# Mutating a helical minibinder against a response regulatory domain

The starting design is a 66-residue minibinder with three helices, and its target is a response regulatory domain-containing protein from the bacterial candidate phyla.

Target sequence: MPTGDGKGRRILVVDDEADIVNLLVEILTREGHQADTAPNGAAALTLVEGREYDLILCDLRMPVLDGPGFYRELQQRRPELVRRLVFITGDALSSSMAAFLSEAARPRLPKPFSVPEIREIVARALSEGQAEPS

Starting binder: QTFFDAFRKMAEEAIKNGDLDFDEESVDKFIDEFLEKYYKKKGKKITPKARRVMKKFFAYELEQLN

Folding the sequences together gives this model.
């Protein structure tokens, strides 16, 4: 059954922490969205090659391929998807991670996040990601 | 039945029975007891980071049921 377009969107959640992933999926599905999940950037790259995503929520620290690594691969392979990327960040950022976030200039949301904060950043990012094709 | 559904049902029953006060300490204790029971049943531990996020979420859930 279509939702949301209906109006619902397809969102990819990239985070190696299963409890956080399950929570994000719960929040997103309550908003009428569909969510796919990947435990690291390499799995996320495979998914974005096989399916269209309206938004990607991505953690910074993950095994195999981390957030910055995933960002760089997207820039090379699917630069149009960079506009759909939002980072979910941890409590403490190394100077290299802080520099990365500043350079990438993508929206970010620190953990712990609230339900209203996730709703707001998702809605805003979906609006911006859909605004200009091409 | 999901983990989140289990919390909601437990909270709804506690509210219905008058067993949950909505002051900060009572809410915090209710959430802690749920998390401890669930993770013990699963034989796993919740990380401090995930616990902080979950507590924020479940406090919001209780606020919506109040």
């Amino acid at each position: 059954m279509p939702t949301g377009d209906g109006k619902g969107r397809r969102i990819l959640v990239v985070d190696d922490e299963a409890d956080i992933v399950n929570l994000l999926v719960e929040i997103l599905t309550r908003e009428g969205h569909q969510a796919d999940t990947a435990p690291n950037g390499a799995a996320a790259l495979t998914l974005v090659e096989g399916r269209e995503y309206d938004l990607i929520l991505c953690d910074l620290r993950m095994p195999v391929l981390d957030g910055p690594g995933f960002y760089r691969e997207l820039q090379q392979r699917r630069p149009e998807l960079v506009r759909r990327l939002v980072f979910i960040t941890g409590d403490a950022l190394s100077s290299s991670m802080a520099a990365f976030l500043s350079e990438a200039a993508r929206p970010r949301l620190p953990k712990p996040f609230s339900v209203p904060e996730i709703r707001e950043i998702v809605a805003r990012a979906l609006s911006e990601g859909q605004a200009e094709p091409s | 039945q999901t983990f989140f559904d289990a919390f909601r049902k437990m909270a709804e029953e506690a509210i219905k029975n008058g067993d949950l006060d909505f002051d900060e300490e009572s809410v915090d204790k209710f959430i802690d007891e749920f998390l401890e029971k669930y993770y013990k049943k699963k034989g796993k531990k919740i990380t401090p980071k995930a616990r902080r996020v979950m507590k924020k979420f479940f406090a919001y859930e209780l606020e919506q049921l109040n």

The binder lays its third helix across the target. Its Val53, Met54 and Phe57 gather around target Leu23, while its Lys56 and Tyr60 follow the target stretch from Pro112 to Pro116. Binder Lys49, Arg52 and Glu61 form salt bridges with target Glu17, Asp91 and Arg30, respectively. Phe4 and Tyr39 contribute from the binder's other helices.

All structures and outcomes here are computed predictions, untested by experiment. Each mutant is made from, and compared with, the best design so far, called the template.

## 1. M10F

Met10, in the binder's first helix, has no lasting contact with the target. With phenylalanine here, the mutant ranks far lower. The ring also stays off the target, but binder Thr2 and the backbone of Phe4 now hydrogen-bond to target Glu26. A rigid ring in place of a flexible chain may disturb how the first helix sits.

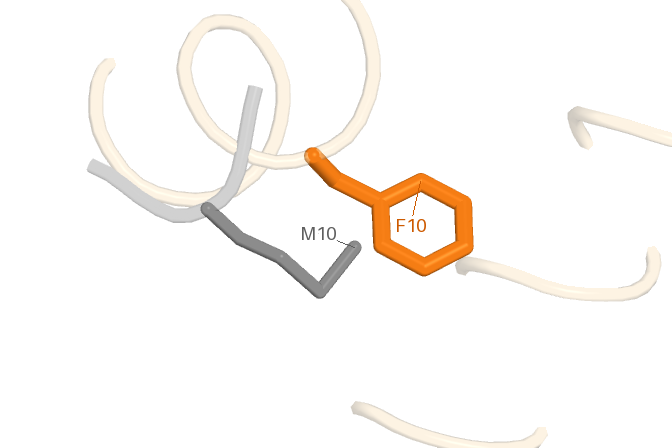
M10F, with the old side chain gray and the new one orange; target residues, blue in close-ups, are too distant to appear. These views use one predicted model apiece and draw its polar contacts as dashes; only those that persist from model to model count as bonds in the text.

## 2. K56V

Binder Lys56 lies along target Pro112, Phe113 and Ser114 and hydrogen-bonds to the proline's backbone. Valine brings a large predicted loss. It reaches only Pro112, and binder Tyr60 loses its hydrogen bond to target Arg119. A short, branched side chain probably cannot span this target loop as lysine does.

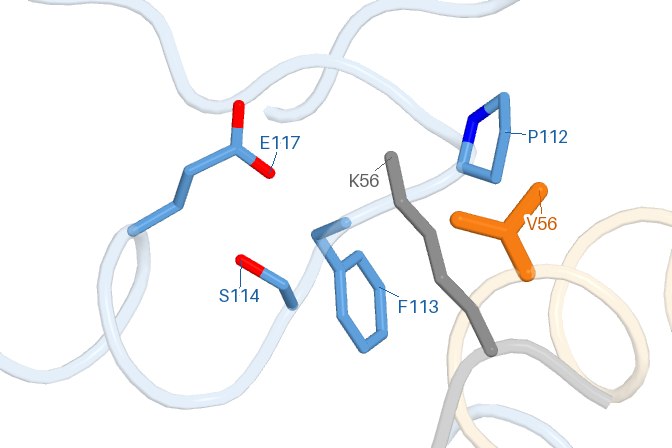
K56V beside target Pro112, Phe113, Ser114 and Glu117.

## 3. F4L

From the binder's first helix, Phe4 rests on target Asn22, Leu23 and Glu26. Predicted affinity is lower with leucine. The new residue keeps Leu23 and Glu26 but trades Asn22 for target Arg30, and binder Val53 leaves Leu23. The broad aromatic face seems to seat the binder better against this target helix.

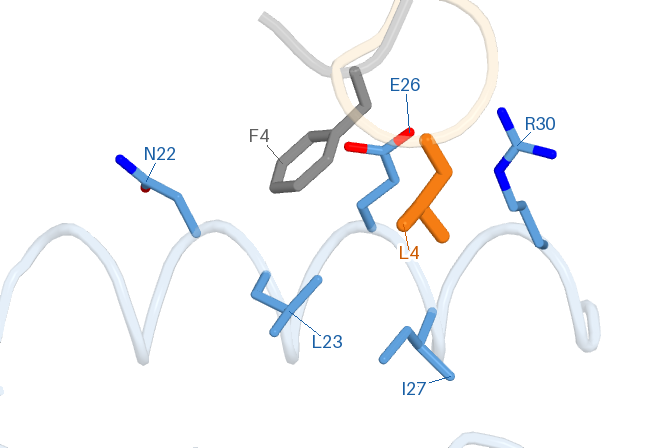
F4L with target Asn22, Leu23, Glu26, Ile27 and Arg30.

## 4. V53S and F57Y

In the binder's third helix, Val53 touches target Leu23 and the loop from Lys111 to Phe113, while Phe57 sits among target Leu23, Ile27 and Val115. The double mutant ranks higher and becomes the template.

Ser53 hydrogen-bonds to the backbone of target Phe113. Tyr57 retains the ring's nonpolar contacts and adds hydrogen bonds to target Glu26 and Arg30. Both hydroxyls thus find polar partners beside a hydrophobic patch, a plausible source of the gain, although their shares cannot be separated.

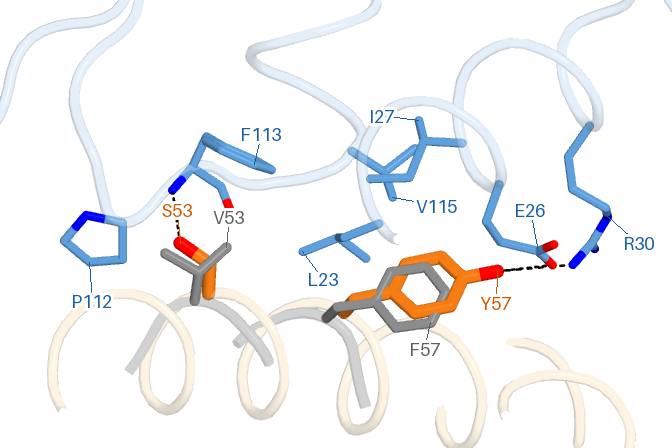
V53S and F57Y among target Leu23, Glu26, Ile27, Arg30, Pro112, Phe113 and Val115.

## 5. F4E, K56E and Y57F

Binder Phe4 covers target Asn22, Leu23 and Glu26; binder Lys56 follows the target's Pro112 loop; and binder Tyr57 bonds to target Glu26 and Arg30. Changing all three proves far inferior by the score, and the binder can no longer be placed reliably. No contacts are available to explain this, though a glutamate near target Glu26 could be repelled, and phenylalanine lacks the bonding hydroxyl.

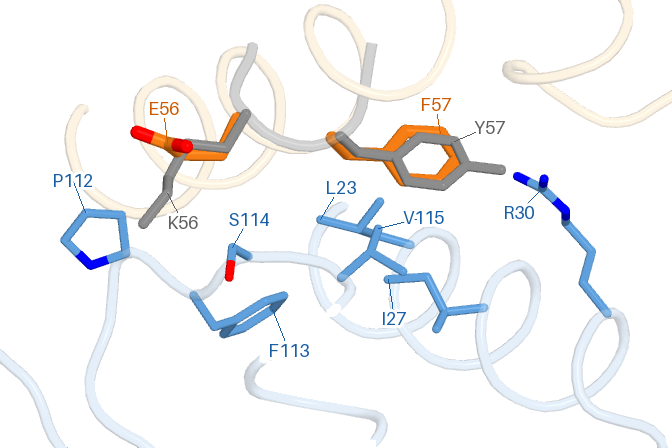
Y57F and K56E with target Leu23, Ile27, Arg30 and Pro112 through Val115.

## 6. F3I

Phe3 belongs to the binder's first helix and does not consistently touch the target. Isoleucine gives a predicted gain and is carried forward. It makes no regular contact either, and binder Lys56 loses its contact with target Phe113. The interface does not explain the gain, which may arise within the binder.

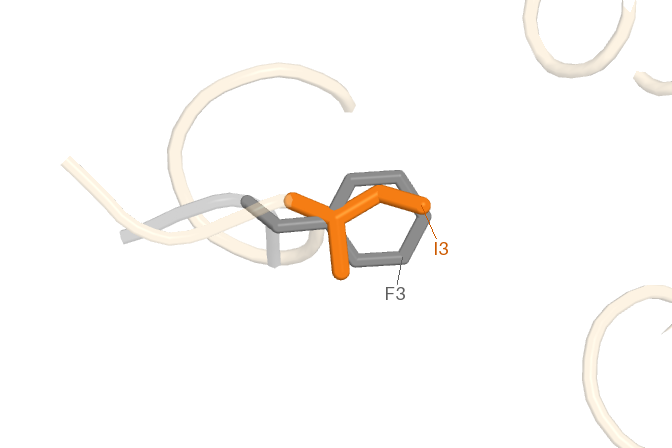
F3I, with no target residue near enough to draw.

## 7. T2N

Thr2, in a loop at the binder's amino terminus, has no stable target partner in the template. Asparagine leaves the ranking about the same, so threonine stays. The new residue also finds no partner, as might be expected of a swap between small polar residues at a chain end.

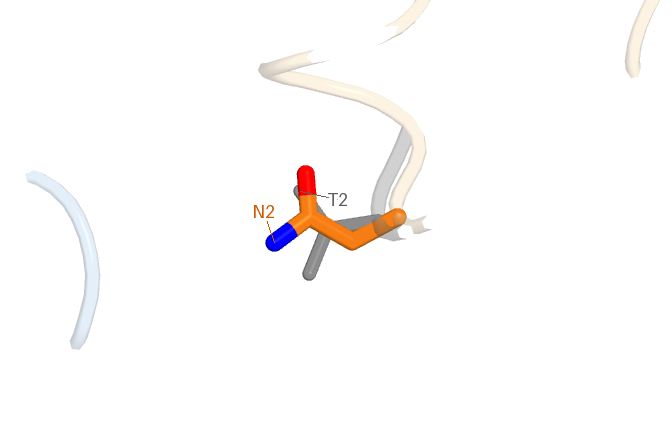
T2N, shown without any target neighbors.

## 8. F4A, R52T and E61I

Binder Phe4 lies against the target helix bearing Leu23, and binder Arg52 and Glu61 pair with target Asp91 and Arg30. This mutant ranks lower. Ala4 reaches only target Glu26, both salt bridges disappear, and binder Tyr57 stops bonding to Arg30. Reduced packing and lost charge pairing could each contribute.

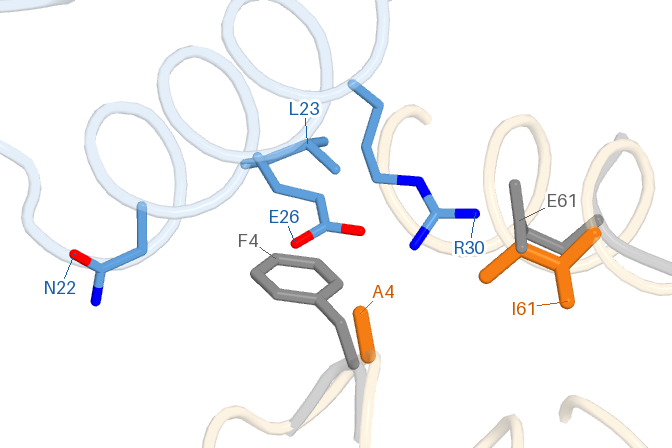
F4A and E61I opposite target Asn22, Leu23, Glu26 and Arg30.

## 9. I46V and Y57V

Ile46, in a binder loop, leans on target Asp19, while binder Tyr57 joins the hydrophobic patch to target Glu26 and Arg30. With valine at both positions, predicted affinity is much lower. Val46 only grazes Asp19, and Val57 still meets the patch but cannot make tyrosine's hydrogen bonds. Both side chains may simply be too short.

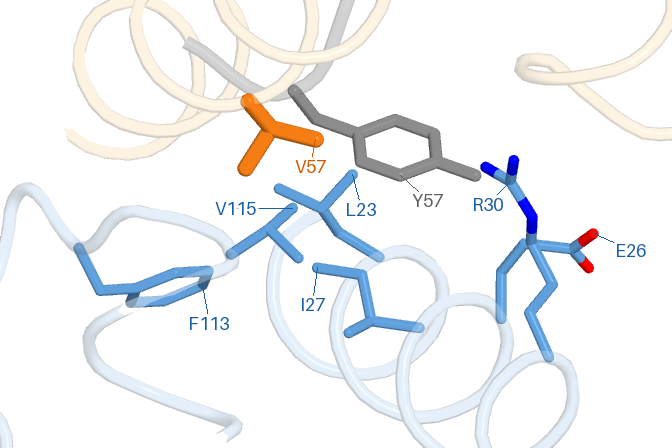
Y57V with target Leu23, Glu26, Ile27, Arg30, Phe113 and Val115.

## 10. F4A, K49H and S53Y

Binder Phe4 contacts target Asn22, Leu23 and Glu26. In the binder's third helix, Lys49 rests on target Gly90 and Lys111, and Ser53 bonds to the backbone of target Phe113. The result is a large predicted loss.

Ala4 keeps only Glu26, and His49 hardly reaches the target. Tyr53 extends to target Ile20 and Lys111 but lacks the backbone bond. Its bulk may wedge the surfaces apart, since binder Ile46 and Ala50 also lose contacts, but no single mutation can be blamed.

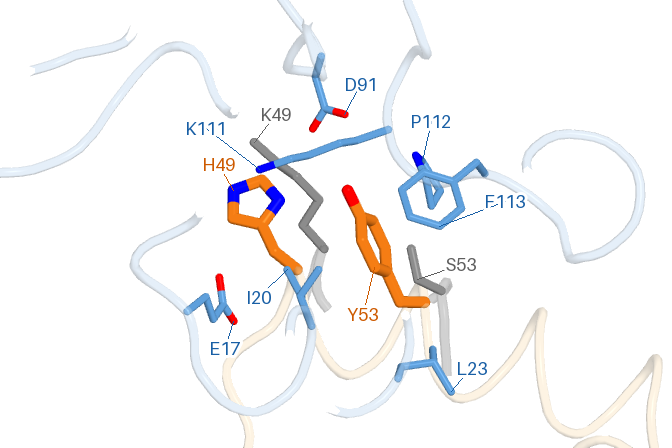
S53Y and K49H near target Glu17, Ile20, Asp91 and Lys111 through Phe113.

## 11. A50L, R52P and Y60K

Along the binder's third helix, Ala50 touches target Ile20, Arg52 pairs with target Asp91, and Tyr60 covers target Val115 and Pro116 while bonding to Arg119. The mutant ranks far lower, with no dependable binding geometry. Proline may disrupt the main contact helix, leucine may crowd Ile20, and lysine would bring a positive charge near Arg119.

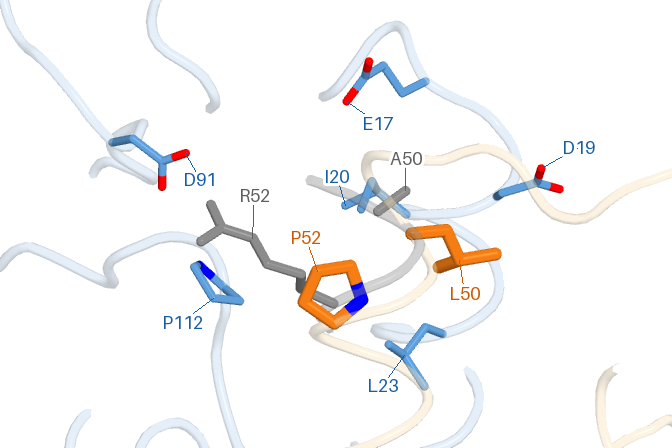
A50L and R52P with target Glu17, Asp19, Ile20, Leu23, Asp91 and Pro112.

## 12. R52F

Besides its salt bridge to target Asp91, binder Arg52 lies against target Pro112. Predicted affinity is essentially unchanged with phenylalanine, and the template keeps arginine. The ring preserves the proline contact without the charge pair, suggesting that this salt bridge is dispensable or that aromatic packing compensates.

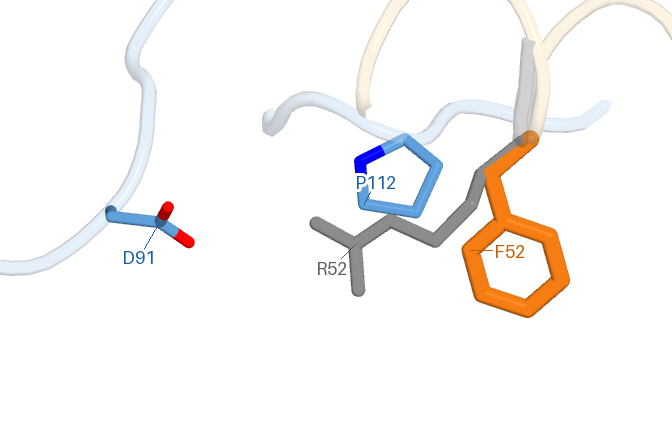
R52F beside target Asp91 and Pro112.

## 13. M10K, K49I and M54K

Binder Met10 stays clear of the target, binder Lys49 touches target Gly90 and Lys111, and binder Met54 touches target Asp19 and Leu23. The combination is superior by the score and becomes the template.

Lys54 retains methionine's packing and adds a salt bridge to Asp19 and a hydrogen bond to target Asn22. Ile49 covers target Gly90, Asp91 and Lys111 without setting a positive charge beside that lysine. Lys10 remains off the interface. The changes at 49 and 54 offer likely explanations, but none of the three is tested alone.

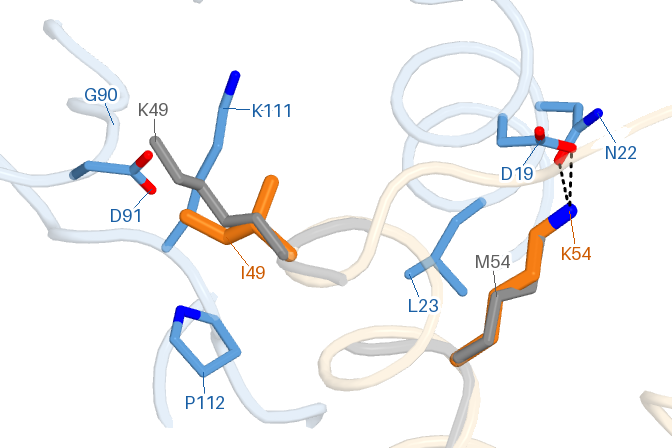
K49I and M54K with target Asp19, Asn22, Leu23, Gly90, Asp91 and Lys111.

## 14. A50K and Y60F

Binder Ala50 sits against target Ile20, and binder Tyr60 meets target Val115, Pro116 and Arg119. A large predicted loss follows, and the binder's placement becomes uncertain. Lysine may not fit alanine's space, while phenylalanine removes the hydroxyl available to Arg119. Either or both could be responsible.

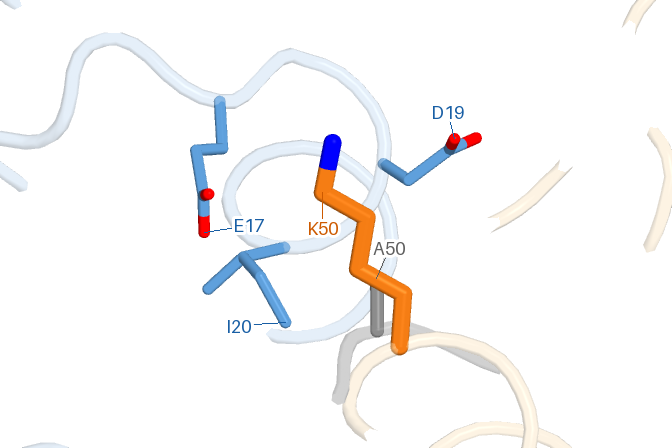
A50K near target Glu17, Asp19 and Ile20.

## 15. Y60W

Here binder Tyr60, which lies on target Val115 and Pro116 and bonds to Arg119, changes alone. The tryptophan mutant ranks about level with the template and is not retained. Trp60 keeps Val115 and reaches target Arg30 while giving up the other two partners, so new packing may offset what is lost.

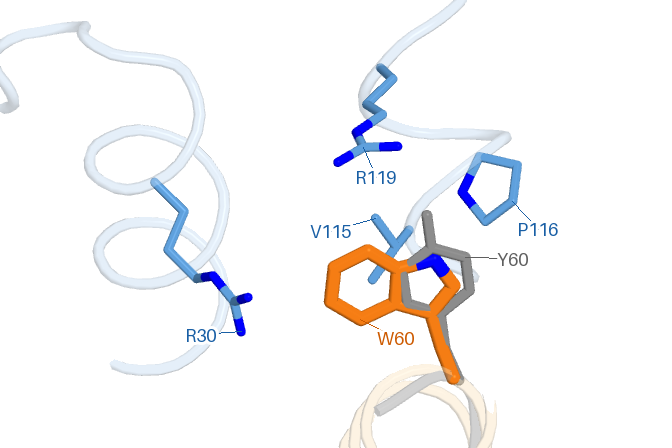
Y60W among target Arg30, Val115, Pro116 and Arg119.

## 16. R8A, Y39F and K45R

Binder Arg8 lies near the similarly charged target Arg30. Tyr39, in the binder's second helix, packs against and hydrogen-bonds to target Asp19, which binder loop residue Lys45 only brushes. There is no clear predicted gain or loss, and the template stands.

Ala8 removes the like-charge pairing, Phe39 keeps the packing without the bond, and Arg45 remains peripheral. These effects may each be small, or they may cancel.

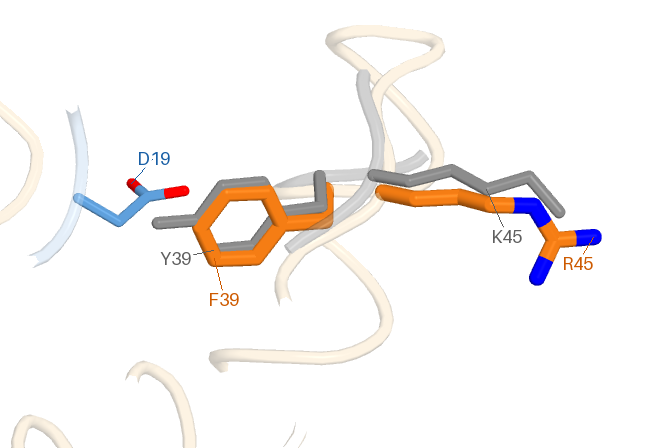
Y39F and K45R around target Asp19.

## 17. R8K

This mutation keeps the positive charge of Arg8, the binder's first-helix neighbor of target Arg30. The mutant is comparable by the score and is not carried forward. Lys8 has no persistent target contact, which suggests that the proximity of the two arginines costs little.

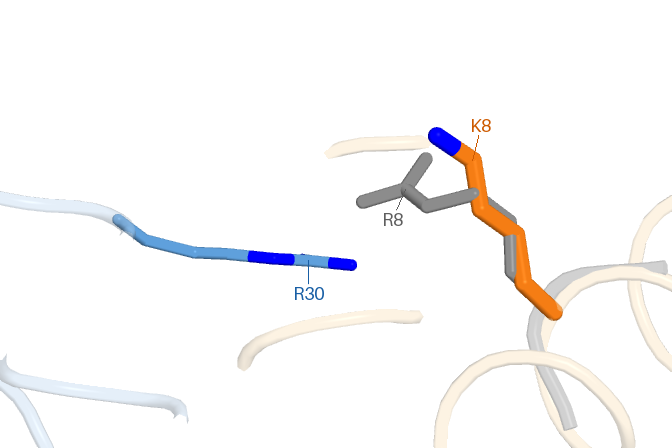
R8K with target Arg30.

## 18. I46N

Binder Ile46 rests on target Asp19 from the loop before the third helix. Asparagine makes predicted affinity much lower. It scarcely meets Asp19, binder Tyr39 stops packing there, and binder Lys54 loses its contacts with target Asn22 and Leu23. Isoleucine's nonpolar bulk probably organizes this corner of the interface, consistent with the loss in the mutant containing I46V.

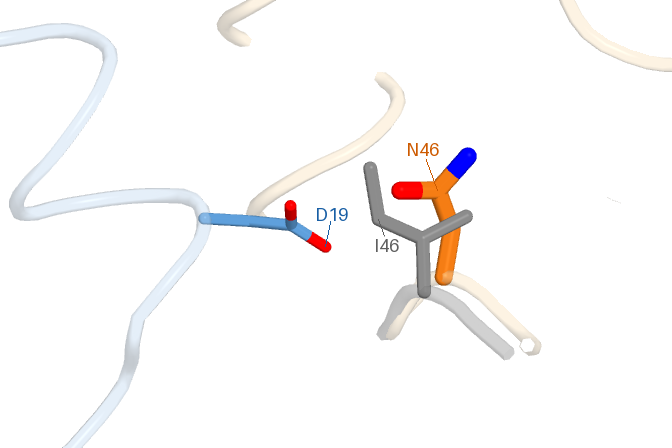
I46N beside target Asp19.

## The final design

The best design is mutant 13, which carries F3I, M10K, K49I, V53S, M54K and F57Y. It ranks far higher than the starting design, and its interface is predicted with confidence.

Final binder: QTIFDAFRKKAEEAIKNGDLDFDEESVDKFIDEFLEKYYKKKGKKITPIARRSKKKYFAYELEQLN

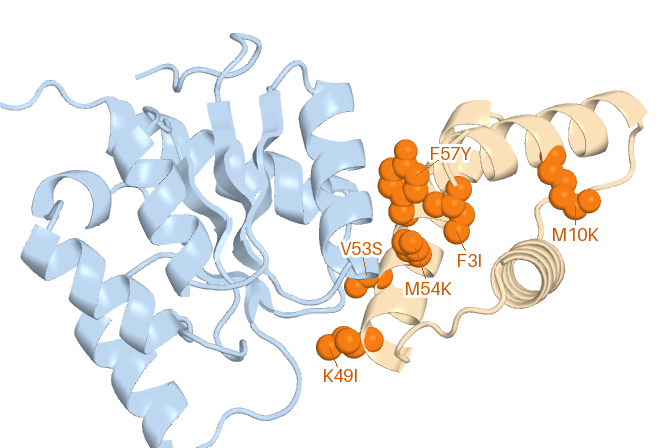
The final complex, with the target pale blue, the binder pale orange and side chains that differ from the start as orange spheres.

## What this target wants from a binder

The predictions favor a helix that covers target Leu23, Ile27 and Val115 while satisfying the polar groups around them. On the binder, that means tyrosine at 57 to reach target Glu26 and Arg30, lysine at 54 for target Asp19 and Asn22, a small serine at 53 and a nonpolar isoleucine at 49. These preferences emerge from combined mutations.

Single mutations support an aromatic ring at binder position 4, a long side chain such as lysine at 56, and isoleucine at 46 and, away from the interface, at 3. Position 52 tolerates phenylalanine, position 60 accepts tyrosine or tryptophan, and conservative changes at 2 and 8 matter little.

The predictions disfavor phenylalanine at binder position 10, leucine at 4, valine at 56 and asparagine at 46. Less certainly, because the mutations come in groups, they also argue against bulky residues at 50 or 53, acidic residues at 4 or 56, and proline within the contact helix.